User: The target is a Pseudomonadota enamine/imine deaminase.

Target sequence: MSDIERSHTGTRMSQIVKHGDTIYLAGQVGTAGASVAQQTQDCLDKIDALLAEAGSDNTRILQCVIWLADMADFEEMNGVWDAWVPEGHAPARACGEAKLARPDLLVELIVTAAAK

Starting antibody Fv, each chain numbered sequentially: VH: DVQLQESGPSLVKPSQTLSLTCSVTGDSKGLNYVSWIRKFPGNRLEYMGFVFSDGQTNYNPSLKSRISITRDTSKNQYYLDLNSVTTEDTATYYCANTDLDYWGQGTLVTVSA VL: DIVLTQSPATLSVTPGNSVSLSCRASQSIMILLHWYQQKSHESPRLLIKYALALVSGIPSRFSGSGSGTDFTLSINSVETEDFGMYFCQQSQDDPATFGGGTKLEIK

In silico complex, binder last:
């Protein structure tokens, strides 16, 4: 039976939850009011930092779910994503449309990764 | 790239309203919201606030009775009004994009009788 | 408000040596800490986002570390262009707040 490790735990959520060999990140959002490209970069930067804290990295991502406020932003988001994803290590990715929690949030990324 | 420039008076008398304009140029696709930040003598930085696209405000509570941030989308300009100023409001005022990674040059506003 | 405390207030260094600047938060800000440089007569310049992420165009001699309440900006092999003020800023809670700054000066 593996213990559950939680990091940056607030009242409502933990940013990192680790169980066995699997790391779950809370959904990451960018800065409200920034462009889709900038918000996507914000998400990826946060994901990199949280994975590094958990002893992992973006070559070990298993699944990424992407929510866009508007699917018209798909190509702009992909431009940033494609520059970031490590060659040969693209995760299982799904992208769909969702209304996000705050005004002017345009993208949210939900990552599950393997521990080192 | 986004470019920002502050403009307005450099001298304001106590009890008056300090009014500044931030002009934004360059790649403005997506949202062109700016934040206002000021730097006091002695190198203390204070985040002042911004306004969301739906009109909701995000103001520093220390200023919220005196501050108003508005925009003119046709001109791509953002306006800062700070009411009832005192000499303690003397500072260099900056506008910056929402992520605080592009900043204007700053404008020094002195509040003096 | 979340208070950010930077230390030391002033750091004197000979170019070529390495330095570390500290920022401590009054409560956990997770990874939501950012580092800025401000040289004399210039606007602040973002160096590091989210504790670790080096901004495009910033030299690789700059790096960030930490999470929670304790954060560090490191500069390996300081160059003469690096002298100036350094500020940390948190984006966890409104209002955003800045540290009091560390002045990096030539020894």
């Amino acid at each position: 039976m593996s213990d559950i490790e939680r990091s940056h735990t607030g009242t409502r959520m933990s940013q990192i939850v680790k169980h066995g060999d699997t790391i779950y990140l809370a959904g990451q959002v960018g800065t409200a009011g920034a462009s889709v490209a900038q918000q996507t970069q914000d998400c990826l930067d946060k994901i990199d930092a949280l994975l590094a804290e958990a002893g992992s990295d973006n070559t070990r991502i298993l699944q990424c779910v992407i929510w866009l406020a508007d699917m018209a932003d798909f190509e702009e988001m992909n431009g940033v994503w494609d520059a970031w994803v490590p060659e040969g290590h693209a995760p299982a990715r799904a992208c769909g449309e969702a209304k996000l929690a705050r005004p002017d949030l345009l993208v949210e990324l939900i990552v599950t990764a393997a521990a080192k | 790239d986004v470019q920002l420039q502050e403009s307005g008076p450099s001298l304001v008398k106590p009890s008056q309203t300090l009014s500044l304009t931030c002009s934004v140029t360059g790649d403005s696709k997506g949202l062109n919201y700016v934040s206002w930040i000021r730097k006091f003598p002695g190198n203390r930085l204070e985040y002042m606030g911004f306004v969301f696209s739906d009109g909701q405000t995000n103001y520093n509570p220390s200023l919220k009775s005196r501050i108003s941030i508005t925009r003119d989308t046709s001109k791509n300009q953002y306006y800062l009004d700070l009411n009832s100023v005192t000499t303690e409001d003397t500072a260099t005022y900056y506008c910056a994009n929402t992520d605080l990674d592009y900043w204007g040059q700053g404008t020094l506003v002195t509040v003096s009788a | 408000d979340i208070v950010l405390t930077q230390s030391p207030a002033t750091l004197s260094v000979t170019p070529g040596n390495s330095v570390s600047l500290s920022c401590r938060a009054s409560q956990s800000i997770m990874i939501l800490l950012h580092w800025y440089q401000q040289k004399s007569h210039e606007s602040p310049r973002l160096l590091i986002k989210y504790a670790l992420a080096l901004v495009s165009g910033i030299p690789s001699r700059f790096s960030g570390s930490g999470s929670g309440t304790d954060f560090t900006l490191s500069i390996n092999s300081v160059e003469t262009e690096d002298f100036g003020m350094y500020f940390c800023q948190q984006s966890q809670d409104d209002p955003a707040t800045f540290g009091g700054g560390t002045k990096l000066e030539i020894k």

All structures and outcomes here are model predictions, untested by experiment. What does heavy-chain F52A do?

Advisor: The modelled interaction gets weaker, so the starting design remains the current lead. This CDR-H2 phenylalanine rests against target A32, whereas alanine makes no lasting contact. Heavy-chain Y33 picks up A32, but heavy-chain S53 loses its hydrogen bonds to target D104 and heavy-chain D54 leaves target P103. The ring may help seat this loop.

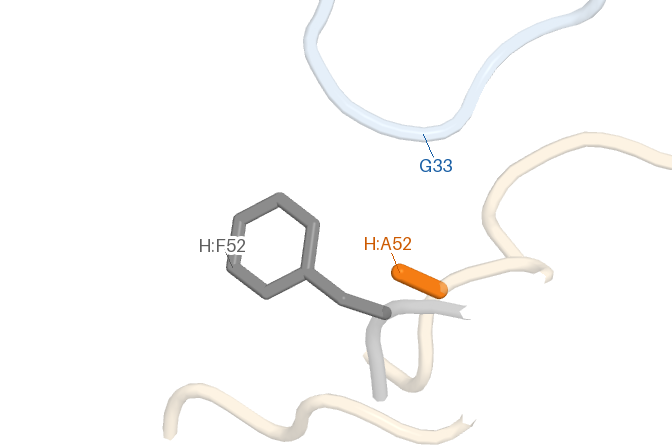
Heavy-chain F52A near target G33, with the old binder overlaid on the new pose, the old side chain gray, the new one orange and target residues blue. Each close-up shows one of several predicted models, with close polar atoms joined by dashes; some don't hold up in repeat predictions, and the text doesn't count them.

User: What about heavy-chain N32D, T98V and D99N together?

Advisor: Computed binding goes up sharply, and this mutant becomes the current lead. In CDR-H3, V98 packs against target T31, G33 and A34, which threonine only grazed. N99 keeps the hydrogen bond to target T31 and replaces a likely repulsion from target D42 with another hydrogen bond. In CDR-H1, D32 bonds to the backbone of target S35. Light-chain K49 also moves its salt bridge from target D42 to D45. Removing the like charge plausibly helps, but no substitution is isolated.

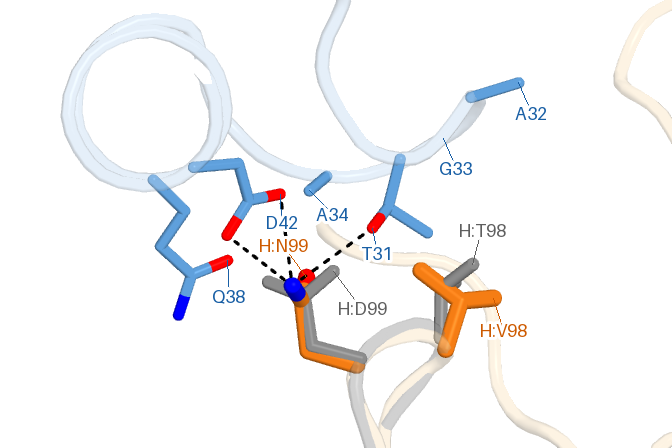
Heavy-chain D99N and T98V with target T31, G33, A34, Q38 and D42.

User: How does light-chain Y50D compare with the current lead?

Advisor: It scores far below it. This CDR-L2 tyrosine lies across D42, D45 and K46 on a target helix. Aspartate gives up that packing and puts a negative charge beside D45, probably a double penalty. The hydrogen bond from heavy-chain N99 to target D42 also disappears.

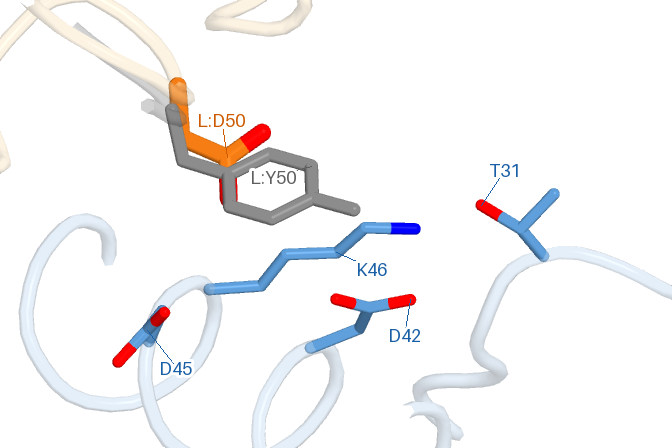
Light-chain Y50D with target D42, D45 and K46.

User: And light-chain Y50V?

Advisor: It also comes out far behind in the prediction. Valine touches only target D45, leaving D42 and K46. Since valine is neutral, repulsion cannot be the whole problem at this position; the broad surface of the ring seems to matter.

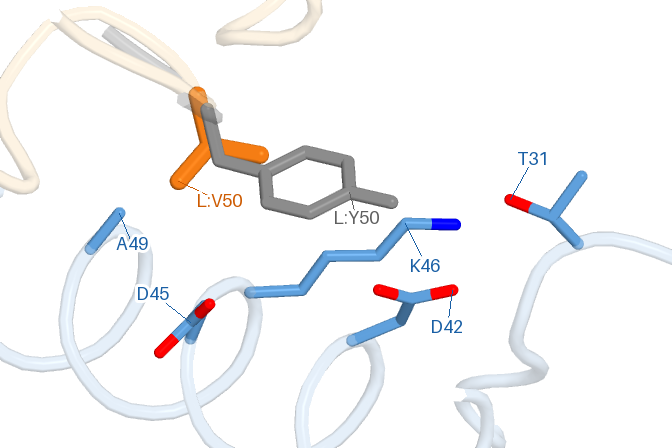
Light-chain Y50V with target D42, D45 and K46.

User: What happens with heavy-chain L31N and D32E plus light-chain Y50H?

Advisor: The modelled interaction gets much weaker. Light-chain H50 contacts target D42 and hydrogen-bonds to D45, but misses K46. Heavy-chain N31 gains contact with target S35, while heavy-chain E32 lacks the aspartate's bond to that residue's backbone. The salt bridge from light-chain K49 to target D45 goes too. A smaller ring may be insufficient, though the three substitutions cannot be separated.

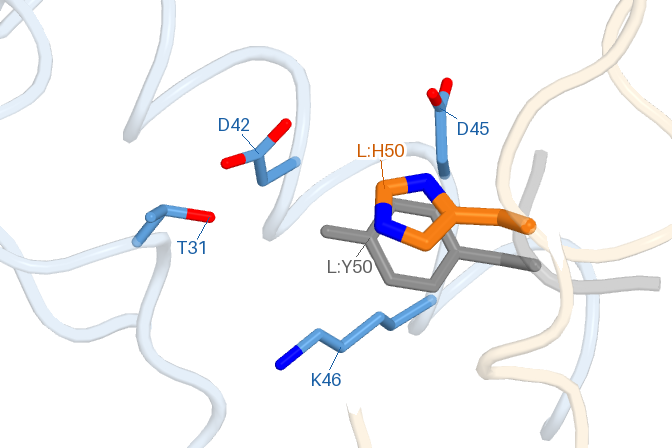
Light-chain Y50H with target D42, D45 and K46.

User: What does light-chain M30I do?

Advisor: It is predicted to be advantageous and joins the current lead. In CDR-L1, isoleucine packs against target H8 and Q15 just as methionine did, and heavy-chain D32 actually loses its bond to target S35. The contacts do not explain the gain, though a stiffer, branched side chain may pay less to settle into place.

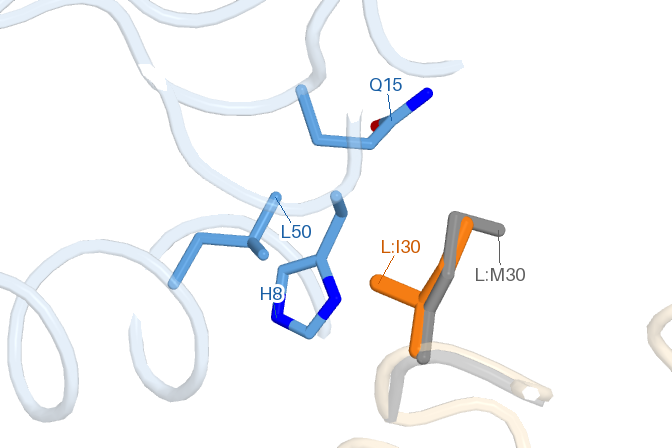
Light-chain M30I with target H8, Q15 and L50.

User: How about heavy-chain F52A with light-chain L32N and A53L?

Advisor: The combination is predicted to be tolerated, with no clear gain, so it is not kept. The binder shifts on the target. Heavy-chain A52 gives up target A32 and D104, heavy-chain S53 again loses its bonds to D104, and light-chain N32 only brushes target K46. However, light-chain L53 extends the alanine's contact with target D45 to D48 and A49, which may offset those losses.

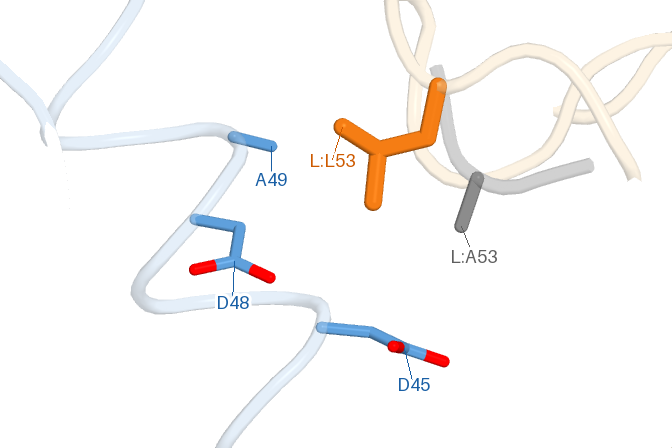
Light-chain A53L with target D45, D48 and A49.

User: And heavy-chain Y33N and S53N with light-chain Y50W?

Advisor: Computed binding goes down. Light-chain W50 still covers target D42, D45 and K46, but lacks the hydrogen bond that tyrosine makes to D42 in the current lead. Heavy-chain N33 largely withdraws from target G33, and heavy-chain N53 loses the serine's bonds to target D104. The cost could lie in either chain.

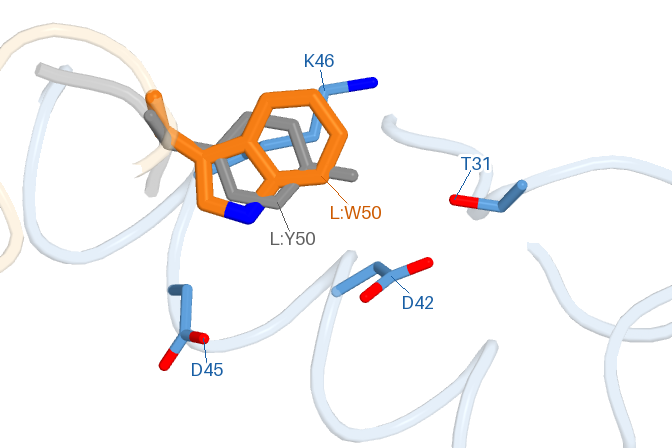
Light-chain Y50W with target D42, D45 and K46.

User: What about heavy-chain Y33R, F52H and N99R with light-chain L32Q?

Advisor: This mutant scores about level with the current lead, which stays. On the heavy chain, R33 forms a salt bridge to target D104, H52 trades packing for hydrogen bonds to target R102 and D104, and R99 replaces hydrogen bonds to target T31 and D42 with a salt bridge to D42. Light-chain Q32 loosens the contact with target K46. The new charge pairs bring no net benefit, perhaps because charged groups must shed water to form them.

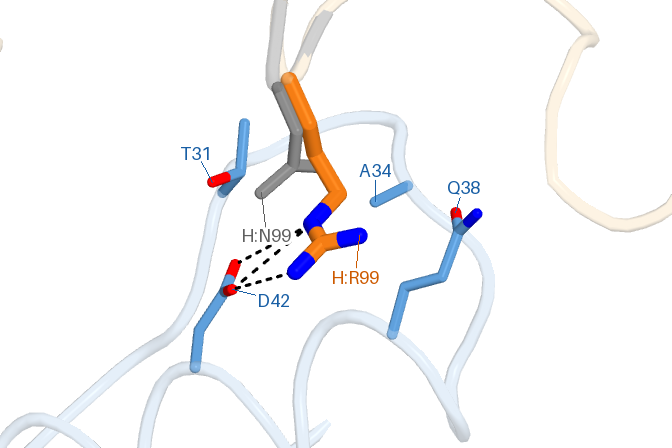
Heavy-chain N99R with target T31, A34, Q38 and D42.

User: How do heavy-chain F50L, S53A, V98R and N99F fare?

Advisor: They are predicted to be very damaging, and the binder changes position. R98 contacts target Q38 instead of T31, G33 and A34. F99 touches target D42 but cannot make the asparagine's side-chain hydrogen bonds. A53 loses target D104, and L50 loses a faint contact with target A32. Bulk in CDR-H3 may dislodge the loop, though arginine fits at 99 in the previous mutant.

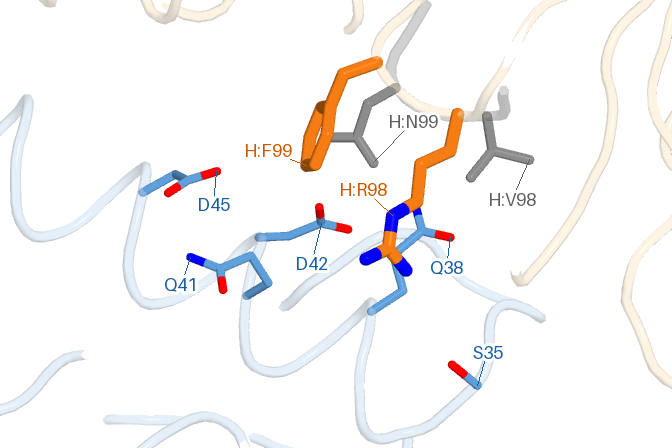
Heavy-chain V98R and N99F near target S35, Q38 and D42, with the old binder overlaid on the new pose.

User: What does light-chain L32P do?

Advisor: The modelled interaction weakens greatly. The leucine's contact with target K46 vanishes, as do light-chain A53's contact with target D45 and light-chain S67's hydrogen bond to target E53. Asparagine and glutamine also loosen the K46 contact, yet appear in tolerated mutants, so proline's constrained backbone is the likelier cause.

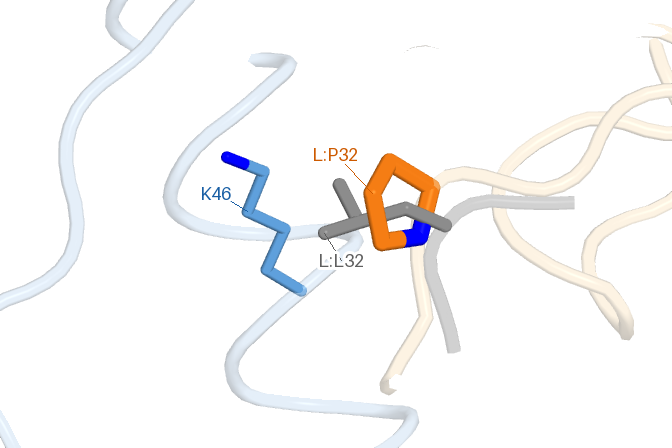
Light-chain L32P with target K46.

User: And light-chain I30L, I31P, K49A and Y50N?

Advisor: This mutant comes out far behind in the prediction. L30 adds contact with target L50, but P31 loses it. A49 cannot make the lysine's salt bridge to target D45, and N50 bonds to D45 while abandoning target D42 and K46. Heavy-chain N99 also loses its bond to D42. The grip on the helix seems to loosen at several points.

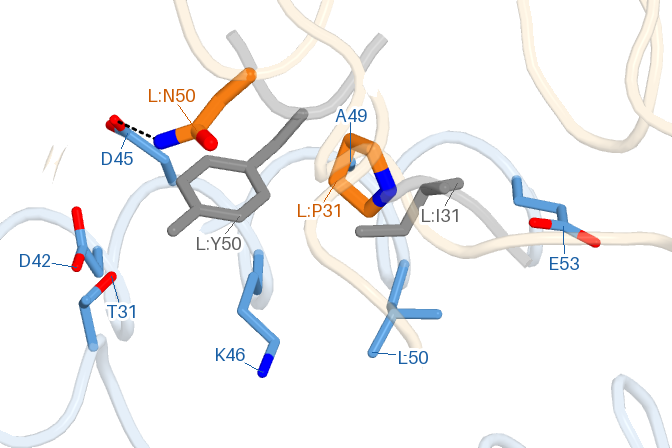
Light-chain Y50N and I31P with target D42, D45, K46, A49 and L50.

User: What happens with heavy-chain S28Q and F50W plus light-chain I30N?

Advisor: Computed binding falls steeply, and the model cannot place the antibody reliably. Beforehand, heavy-chain S28 has no lasting target contact, heavy-chain F50 grazes target A32, and light-chain I30 packs against target H8 and Q15. Making that last residue polar could hurt, as could crowding by tryptophan, but no dependable new contacts exist to judge from.

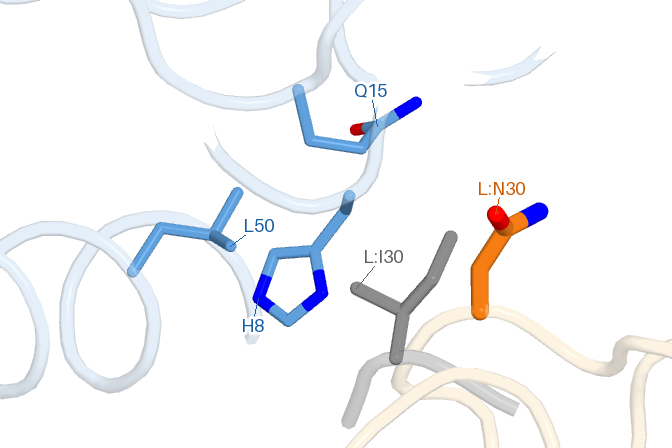
Light-chain I30N with target H8, Q15 and L50.

User: How about heavy-chain F50G and S53Q with light-chain Y50N and L52R?

Advisor: This mutant scores far below the current lead, and its binding geometry is also uncertain. It replaces the light-chain tyrosine on the helix, the light-chain leucine against target A49 and the heavy-chain serine bonded to target D104, and removes a heavy-chain ring. Losing the tyrosine fits earlier results, but each substitution's share is unknown.

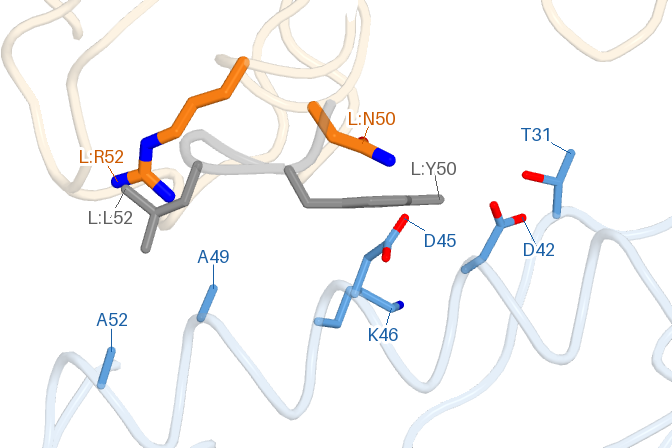
Light-chain Y50N and L52R with target D42, D45, K46, A49 and A52.

User: What about heavy-chain S28T and D54S with light-chain I31V and L32N?

Advisor: The modelled interaction gets stronger, and all four enter the current lead. Light-chain V31 keeps the isoleucine's contacts with target K46, A49 and L50, while light-chain N32 only skims K46. Heavy-chain T28 remains without steady contact, and heavy-chain S54 lets go of target P103. These contacts do not account for the improvement. Removing a negative charge from the loop facing target D104 might contribute.

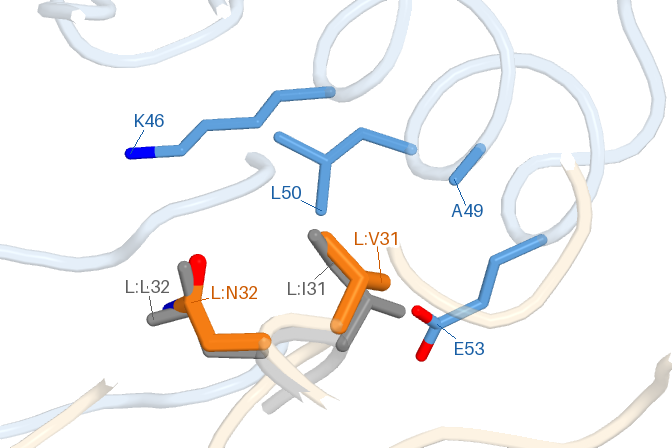
Light-chain I31V and L32N with target K46, A49, L50 and E53.

User: And heavy-chain F52E with light-chain L52D and A53Y?

Advisor: Together they are predicted to be severely damaging. Heavy-chain E52 replaces packing against target D104 with a like charge beside it. Light-chain D52 retains little of the leucine's contact with target A49, and light-chain Y53 leaves target D45, merely grazing D48. Repulsion and lost nonpolar contact probably both contribute.

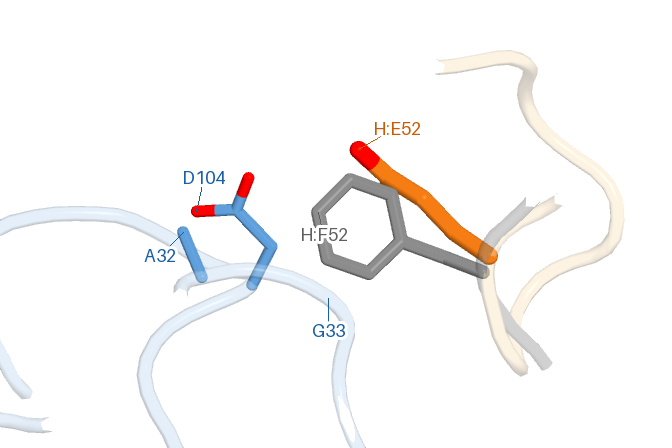
Heavy-chain F52E near target A32, G33 and D104, with the old binder overlaid on the new pose.

User: What does light-chain A96Y do?

Advisor: Computed binding is essentially unchanged, and the substitution is not kept. This CDR-L3 alanine has no steady target contact, and even tyrosine only just reaches target T31. The position seems too peripheral for the ring to add much.

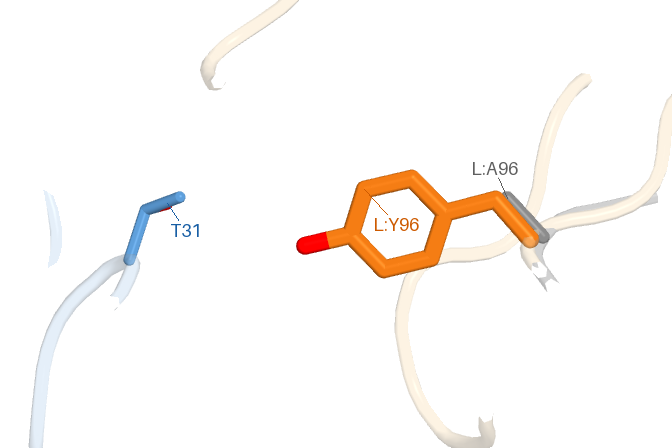
Light-chain A96Y with target T31.

User: How does heavy-chain N99T fare with light-chain S28N and Y50R?

Advisor: It comes out far behind in the prediction. Heavy-chain T99 keeps its packing but loses the hydrogen bonds to target T31 and D42. Light-chain R50 gains a salt bridge to D42, yet brings positive charge beside target K46, and this mixed-charge patch may prefer a neutral ring. Light-chain N28 adds a hydrogen bond to target H8, apparently too little to compensate.

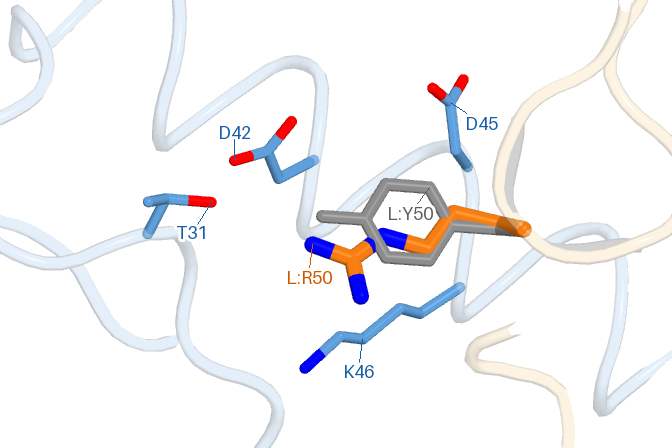
Light-chain Y50R with target D42, D45 and K46.

User: Which design is best overall?

Advisor: The current lead, which carries heavy-chain S28T, N32D, D54S, T98V and D99N with light-chain M30I, I31V and L32N. Its predicted binding is far stronger than the starting design's, and its interface is modelled with confidence.

Final sequence: VH: DVQLQESGPSLVKPSQTLSLTCSVTGDTKGLDYVSWIRKFPGNRLEYMGFVFSSGQTNYNPSLKSRISITRDTSKNQYYLDLNSVTTEDTATYYCANVNLDYWGQGTLVTVSA VL: DIVLTQSPATLSVTPGNSVSLSCRASQSIIVNLHWYQQKSHESPRLLIKYALALVSGIPSRFSGSGSGTDFTLSINSVETEDFGMYFCQQSQDDPATFGGGTKLEIK

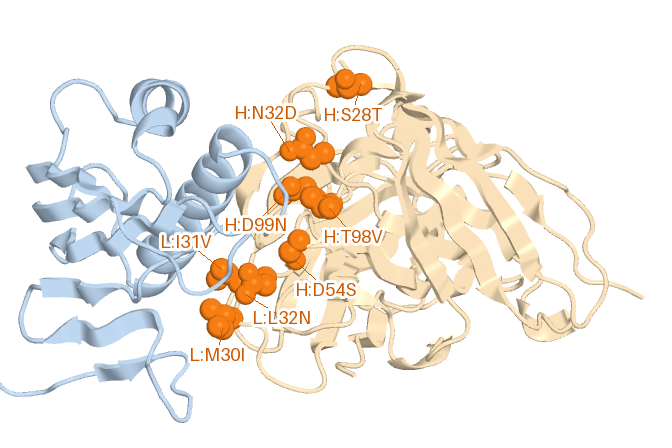
The whole final complex, with the target pale blue, the binder pale orange and side chains that differ from the start as orange spheres.

User: What does this target want from a binder?

Advisor: The predictions favor broad coverage of its helix, above all a tyrosine at light-chain 50 spanning target D42, D45 and K46. Every mutant replacing it scores lower, although only aspartate and valine are tried alone. Around it, light-chain V31 and L52 provide nonpolar contact near target A49, light-chain K49 pairs with target D45, and light-chain S67 bonds to target E53. At light-chain 30, isoleucine is preferred to methionine against target H8 and Q15.

On the heavy chain, the predictions favor a compact valine at 98 against target T31 and A34, with a hydrogen-bond donor such as asparagine at 99 facing T31 and D42, though those two substitutions arrive together. Heavy-chain Y33 covers target G33, while heavy-chain F52 and S53 offer a ring and a hydrogen bond to target D104.

They argue against acidic side chains facing target D42, D45 or D104, proline at light-chain 32, and giving up packing for extra salt bridges, which bring no net predicted gain in these mutants.